Target, a thioesterase domain-containing protein from Bdellovibrionota: MSVAQPVNPFLAQMGIKLLKWEEGYAEFEMPIQTWHMNRQGALQGGVVSTLVDAACGYAGFYAPPGQPEVHGVTITLNVNFVSSTNSGVLKAVAKKIGGGRKIFFSEAQVFTETGVLIASGQGSFKYRTK

Starting nanobody: QVQLVETGGGLVQPGGSLRLSCTASGFTVSGRVATWYRQAPGKQRELVAVILSDGDKTNYTDSVRGRFTISRDNTKNMVYLQMNSLKPEDTAVYYCNVFSAGSWGQGTQVTVSS

The site is a stretch of target strands bearing Tyr25, Val93 and Phe111 among charged residues such as Lys20, Glu22, Lys91 and Lys95, together with the loop from Glu113 to Leu117. All structures and outcomes here are computational predictions, and none has been measured. Residues are numbered sequentially along each chain, not by an antibody scheme.

## Design 1: Gly102

The binder's Gly102, in CDR3, hydrogen-bonds through its backbone to target Lys95. What happens with threonine in its place?

Result: The modelled interface deteriorates sharply, and no reliable binding arrangement emerges. The position may need glycine's small size or backbone freedom. The starting nanobody remains the current lead.

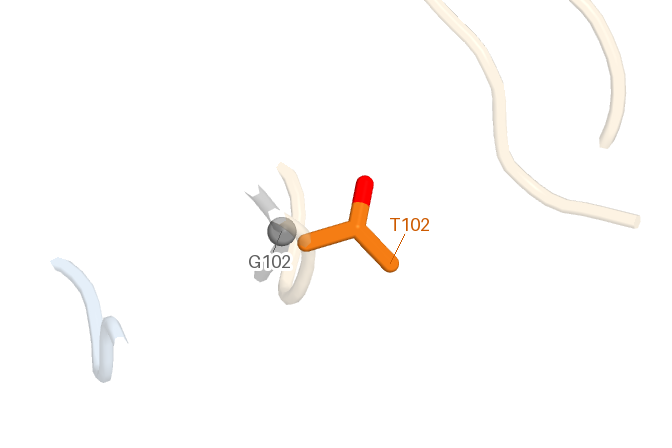
Threonine in place of Gly102, with old side chains gray, new ones orange and target residues blue in close-ups, though none is near enough to draw here. Dashes in these pictures mark polar contacts in a single prediction; the text follows the consensus of the predictions, so the two can differ.

## Design 2: Phe99 and Ala101

In CDR3, Phe99 rests against target Tyr25, Val93, Ala94 and Gln109, and Ala101 against target Gly24. How does the binder fare with glycine in place of Phe99 and aspartate in place of Ala101?

Result: There is a large deterioration, and the nanobody cannot be placed with confidence. Losing the aromatic ring is a plausible cause, but the aspartate may also contribute.

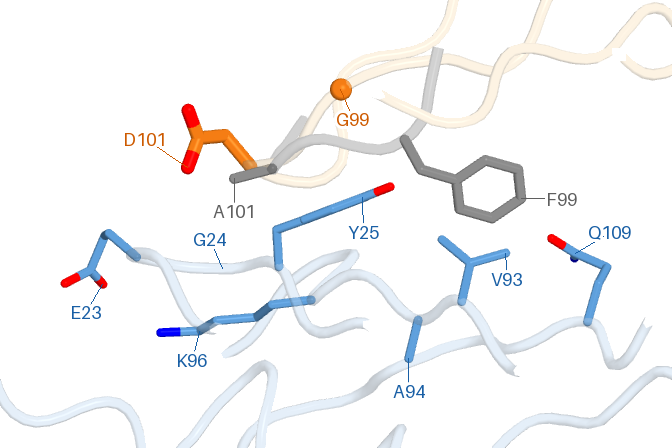
Glycine in place of Phe99 and aspartate in place of Ala101, near target Gly24, Tyr25, Val93 and Gln109.

## Design 3: Phe99

What about tryptophan in place of Phe99 alone, over the same target patch around Tyr25 and Val93?

Result: The modelled interface improves, and this design becomes the current lead. Trp99 keeps the old contacts, extends to target Lys95, Glu107 and Ala108, and adds a backbone hydrogen bond to Tyr25. Its larger ring system probably covers the strands more fully.

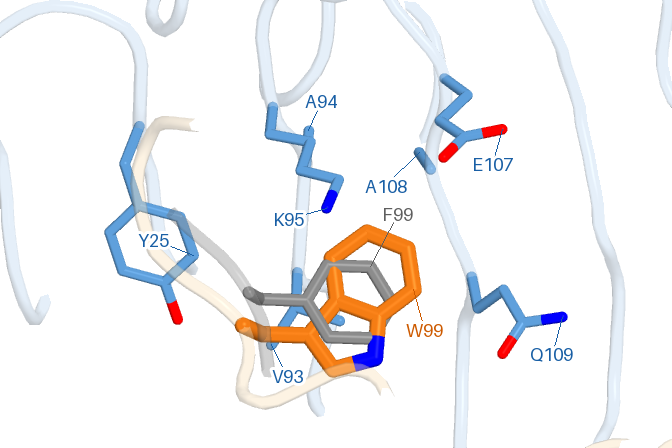
Tryptophan in place of Phe99, with target Tyr25, Val93, Lys95, Glu107 and Gln109.

## Design 4: Lys57 and Asn59

In CDR2, Lys57 grazes target Glu113, while Asn59 lies against target Gly115 and hydrogen-bonds to its backbone. What follows from glycine in place of Lys57 and methionine in place of Asn59?

Result: The modelled interface deteriorates greatly, leaving no dependable fit. Methionine cannot reproduce asparagine's hydrogen bond and glycine may loosen the loop, but their effects cannot be separated.

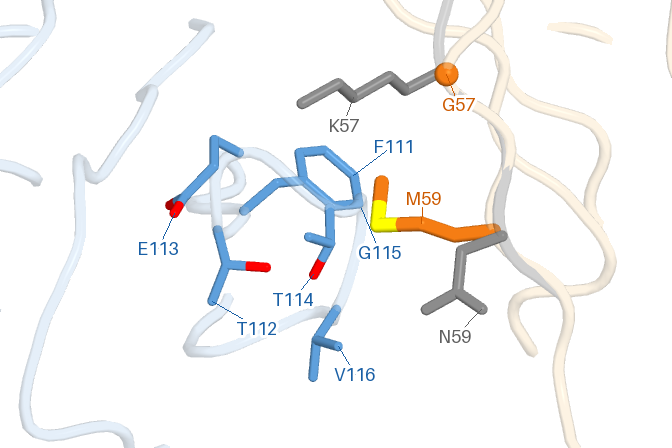
Glycine in place of Lys57 and methionine in place of Asn59, overlaid on the earlier pose beside target Phe111 through Val116.

## Design 5: Ser100 and Ala101

The binder's Ser100 only brushes target Tyr25 and Lys95, and Ala101 meets target Gly24. What do alanine in place of Ser100 and proline in place of Ala101 do?

Result: Together they improve the modelled interface, and both join the current lead. Ala100 makes the same faint contacts, while Pro101 sits against target Glu22, Glu23 and Tyr25. Proline may add packing and steady CDR3, though neither change is tested alone here.

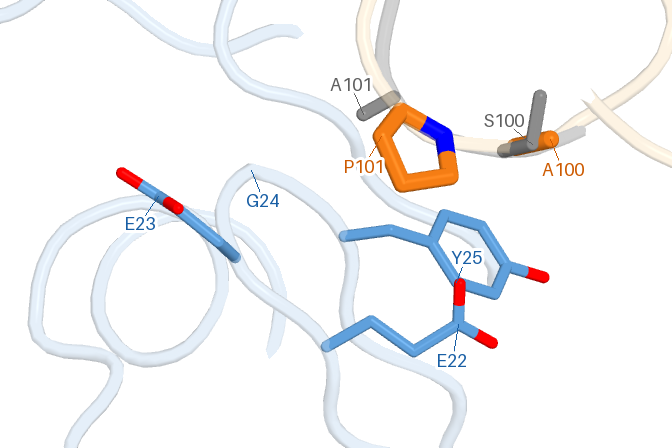
Alanine in place of Ser100 and proline in place of Ala101, with target Glu22 through Tyr25.

## Design 6: Leu52 and Ser103

Leu52 of CDR2 contacts target Phe111, Glu113, Thr114 and Gly115, whereas Ser103 of CDR3 hardly reaches target Lys95. What comes of methionine in place of Leu52 and proline in place of Ser103?

Result: The modelled interface improves, and both changes carry forward. Met52 lies against target Lys91, Phe111 and Gly115, while Pro103 stays peripheral. Elsewhere, binder Val33 gains target Phe111 and binder Lys57 gains target Thr114, while Trp99 loses target Ala108. Flexible methionine may settle better around Phe111, or proline may stiffen CDR3.

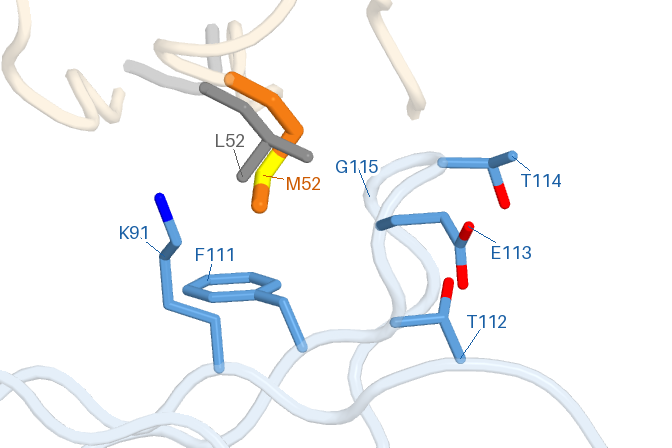
Methionine in place of Leu52, with target Lys91 and Phe111 through Gly115.

## Design 7: Arg32

Arg32 of CDR1 forms a salt bridge with target Glu22. How does lysine in place of Arg32 compare?

Result: The modelled interface deteriorates. Lys32 keeps the positive charge but finds no lasting target contact, suggesting that the bridge depends on arginine's reach and broad charged tip.

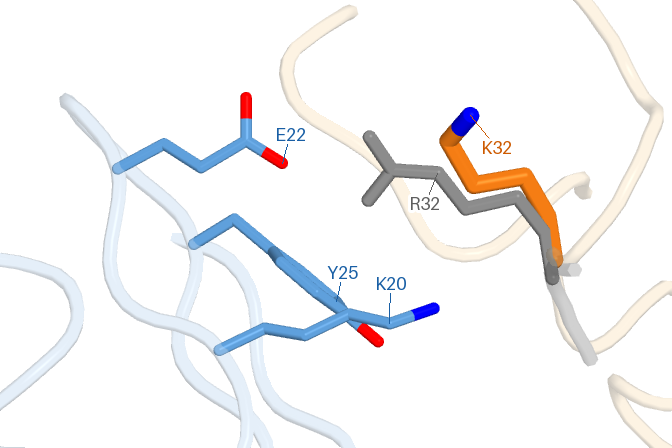
Lysine in place of Arg32, with target Lys20, Glu22 and Tyr25.

## Design 8: Arg32 and Ser53

Arg32 pairs with target Glu22, and Ser53 of CDR2 hydrogen-bonds to target Lys91. What if the binder has isoleucine in place of Arg32 and glycine in place of Ser53?

Result: A steep deterioration follows. Ile32 just skims target Lys20 and Gly53 holds no stable contact, although Trp99 regains target Ala108. The lost polar links probably outweigh that gain.

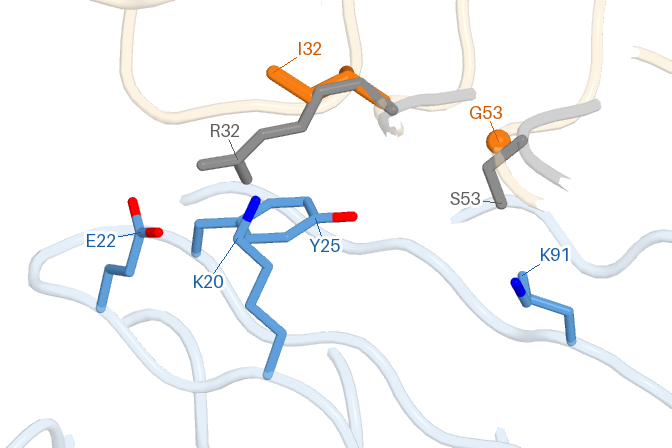
Isoleucine in place of Arg32 and glycine in place of Ser53, with target Lys20, Glu22, Tyr25 and Lys91.

## Design 9: Ala100

In the current lead, Ala100 makes a backbone hydrogen bond to target Lys95. What is the effect of restoring serine in place of Ala100?

Result: The modelled interface is essentially unchanged, and alanine stays. Ser100 makes the same backbone bond, which needs neither side chain. This points to Pro101 as the likelier source of the gain in design 5.

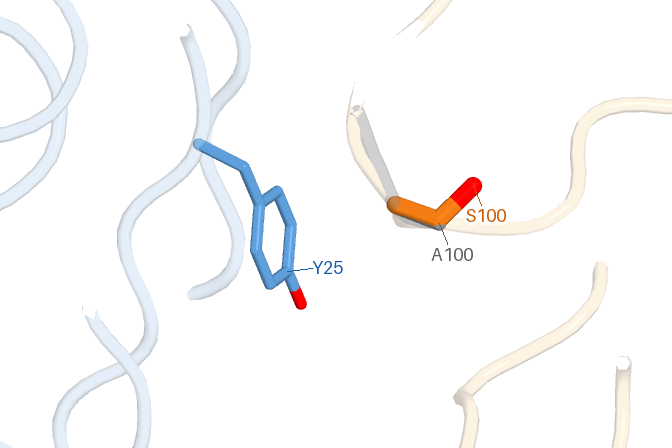
Serine in place of Ala100, with target Tyr25.

## Design 10: Ser53

How does the binder respond to aspartate in place of Ser53, the hydrogen-bond partner of target Lys91?

Result: The modelled interface holds about level, so serine stays. Asp53 lies against target Lys91 and forms salt bridges with it and Lys20, but also comes close to the target's negative Glu27. Repulsion may cancel the added attraction.

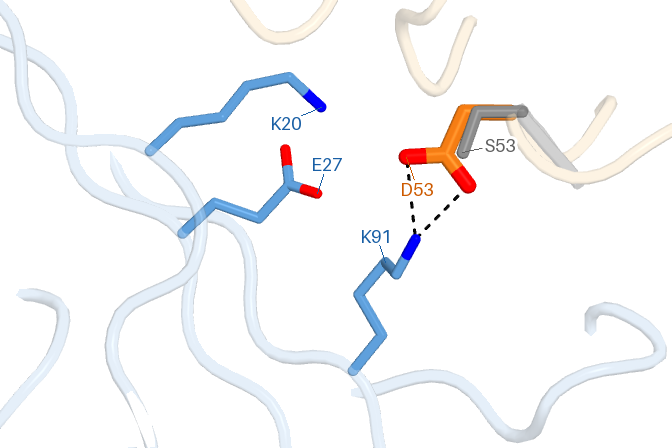
Aspartate in place of Ser53, with target Lys20, Glu27 and Lys91.

## Design 11: Val50 and Gly102

Val50 of CDR2 nestles against target Phe111 and Gly115, and the backbone of Gly102 bonds to target Lys95. What happens with histidine in place of Val50 and glutamate in place of Gly102?

Result: The modelled interface deteriorates severely, with no trustworthy placement of the binder. Histidine may crowd a nonpolar contact, and design 1 suggests that losing Gly102 could be enough by itself.

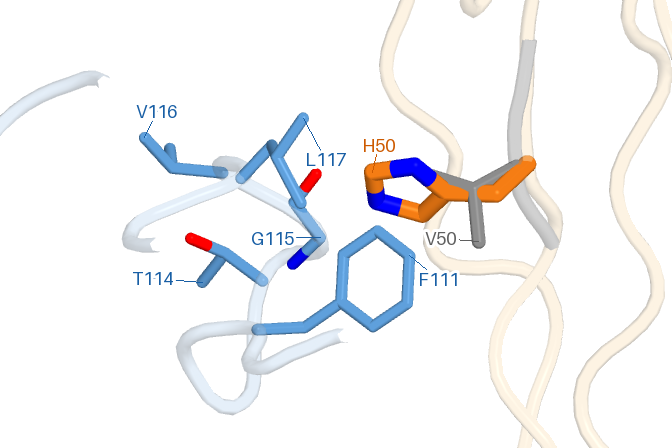
Histidine in place of Val50, overlaid on the earlier pose near target Phe111, Gly115 and Leu117.

## Design 12: Arg32 and Trp99

Arg32 bridges to target Glu22, while Trp99 covers target Tyr25, Val93, Ala94, Lys95, Glu107 and Gln109. What do glutamine in place of Arg32 and histidine in place of Trp99 bring?

Result: They bring a large deterioration. Gln32 trades the salt bridge for a hydrogen bond to target Lys20. His99 keeps the backbone bond but covers only target Tyr25 and Val93. Binder Tyr37 also loses target Gln109, and binder Val98 its backbone bond to target Lys95. Both the smaller ring and the missing charge probably matter.

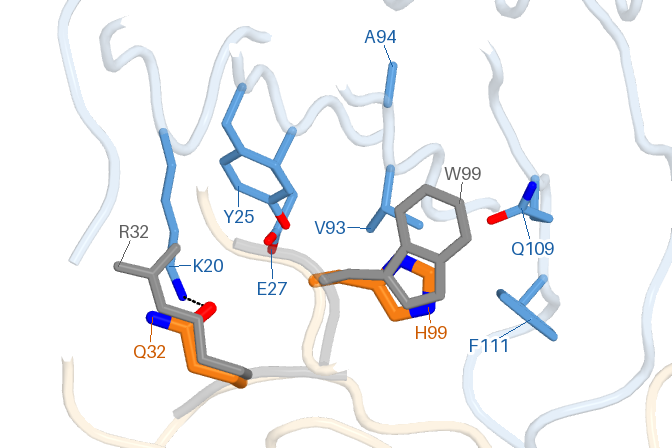
Glutamine in place of Arg32 and histidine in place of Trp99, with target Lys20, Tyr25, Val93 and Gln109.

## Design 13: Arg32 and Pro103

Arg32 pairs with target Glu22, and Pro103 lightly touches target Lys95. How does a design fare with isoleucine in place of Arg32 and glycine in place of Pro103?

Result: Its modelled interface deteriorates markedly. Ile32 merely grazes target Lys20, as Gly103 does target Lys95. Trp99 loses its packing against target Tyr25, and Ala100 its bond to target Lys95. A looser CDR3 may compound the loss of the salt bridge.

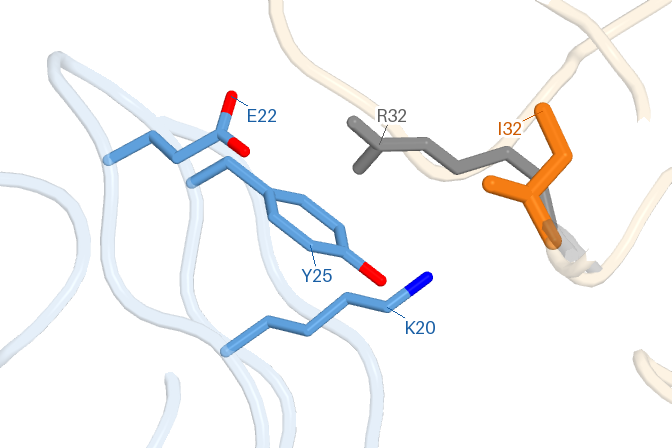
Isoleucine in place of Arg32, with target Lys20, Glu22 and Tyr25.

## Design 14: Arg32 and Pro103

At the same binder positions, beside target Glu22 and Lys95, what about leucine in place of Arg32 and glutamine in place of Pro103?

Result: Again the modelled interface deteriorates sharply. Leu32 scarcely meets target Lys20, and Gln103 has no consistent partner. The missing salt bridge is common to every replacement of Arg32, though removing proline may add to the cost.

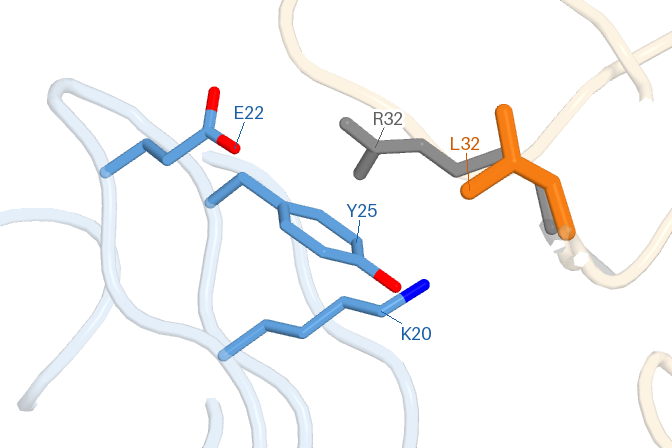
Leucine in place of Arg32, with target Lys20, Glu22 and Tyr25.

## Design 15: Ser53

The binder's Ser53 hydrogen-bonds to target Lys91. What does tryptophan in place of Ser53 do?

Result: The modelled interface deteriorates. Trp53 leans on target Lys91 without the hydrogen bond. This charged patch seems to suit a small polar group better than a bulky ring.

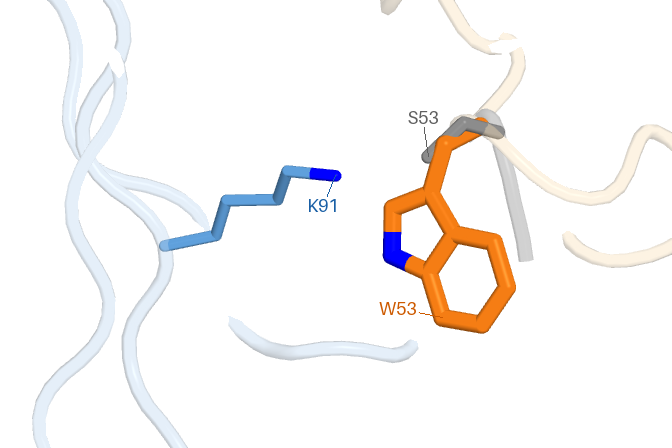
Tryptophan in place of Ser53, with target Lys91.

## The best design

Design 6 is the best overall, carrying Met52, Trp99, Ala100, Pro101 and Pro103. Its interface is predicted with confidence and is greatly improved over the start.

Its sequence: QVQLVETGGGLVQPGGSLRLSCTASGFTVSGRVATWYRQAPGKQRELVAVIMSDGDKTNYTDSVRGRFTISRDNTKNMVYLQMNSLKPEDTAVYYCNVWAPGPWGQGTQVTVSS

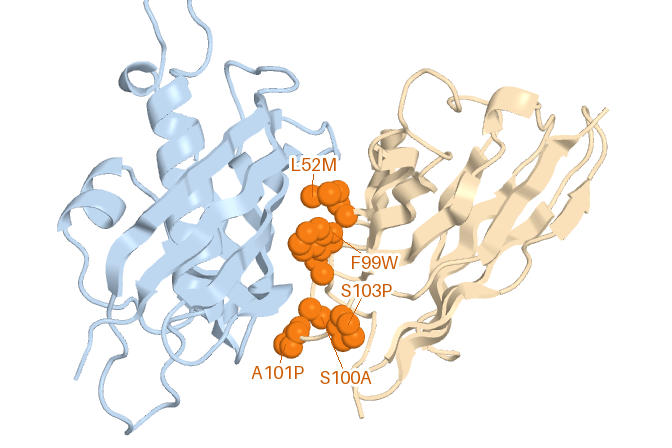
The whole final complex, with the target pale blue, the binder pale orange and side chains that differ from the start as orange spheres.

## What does this target want from a binder?

The predictions favor a large aromatic side chain at binder position 99, where tryptophan spans the target strands from Tyr25 to Gln109. They favor arginine at 32 to reach target Glu22, and a small polar residue at 53, serine or aspartate, beside target Lys91.

Around target Phe111, the best model sets the binder's nonpolar Val33, Leu47, Val50 and Met52. Binder Asn59, Tyr37 and Trp104 hydrogen-bond to target Gly115, Gln109 and Glu107, respectively. The CDR3 backbone holds target Lys95, with glycine favored at 102 and either alanine or serine accepted at 100. Pro101 appears helpful, while Met52 and Pro103 are supported only as a pair.

The predictions argue against replacing Arg32, even with lysine, giving up Gly102, or putting a bulky ring at 53. Shrinking residue 99 and disturbing Val50 or Asn59 also look risky, though that evidence comes mainly from combined changes.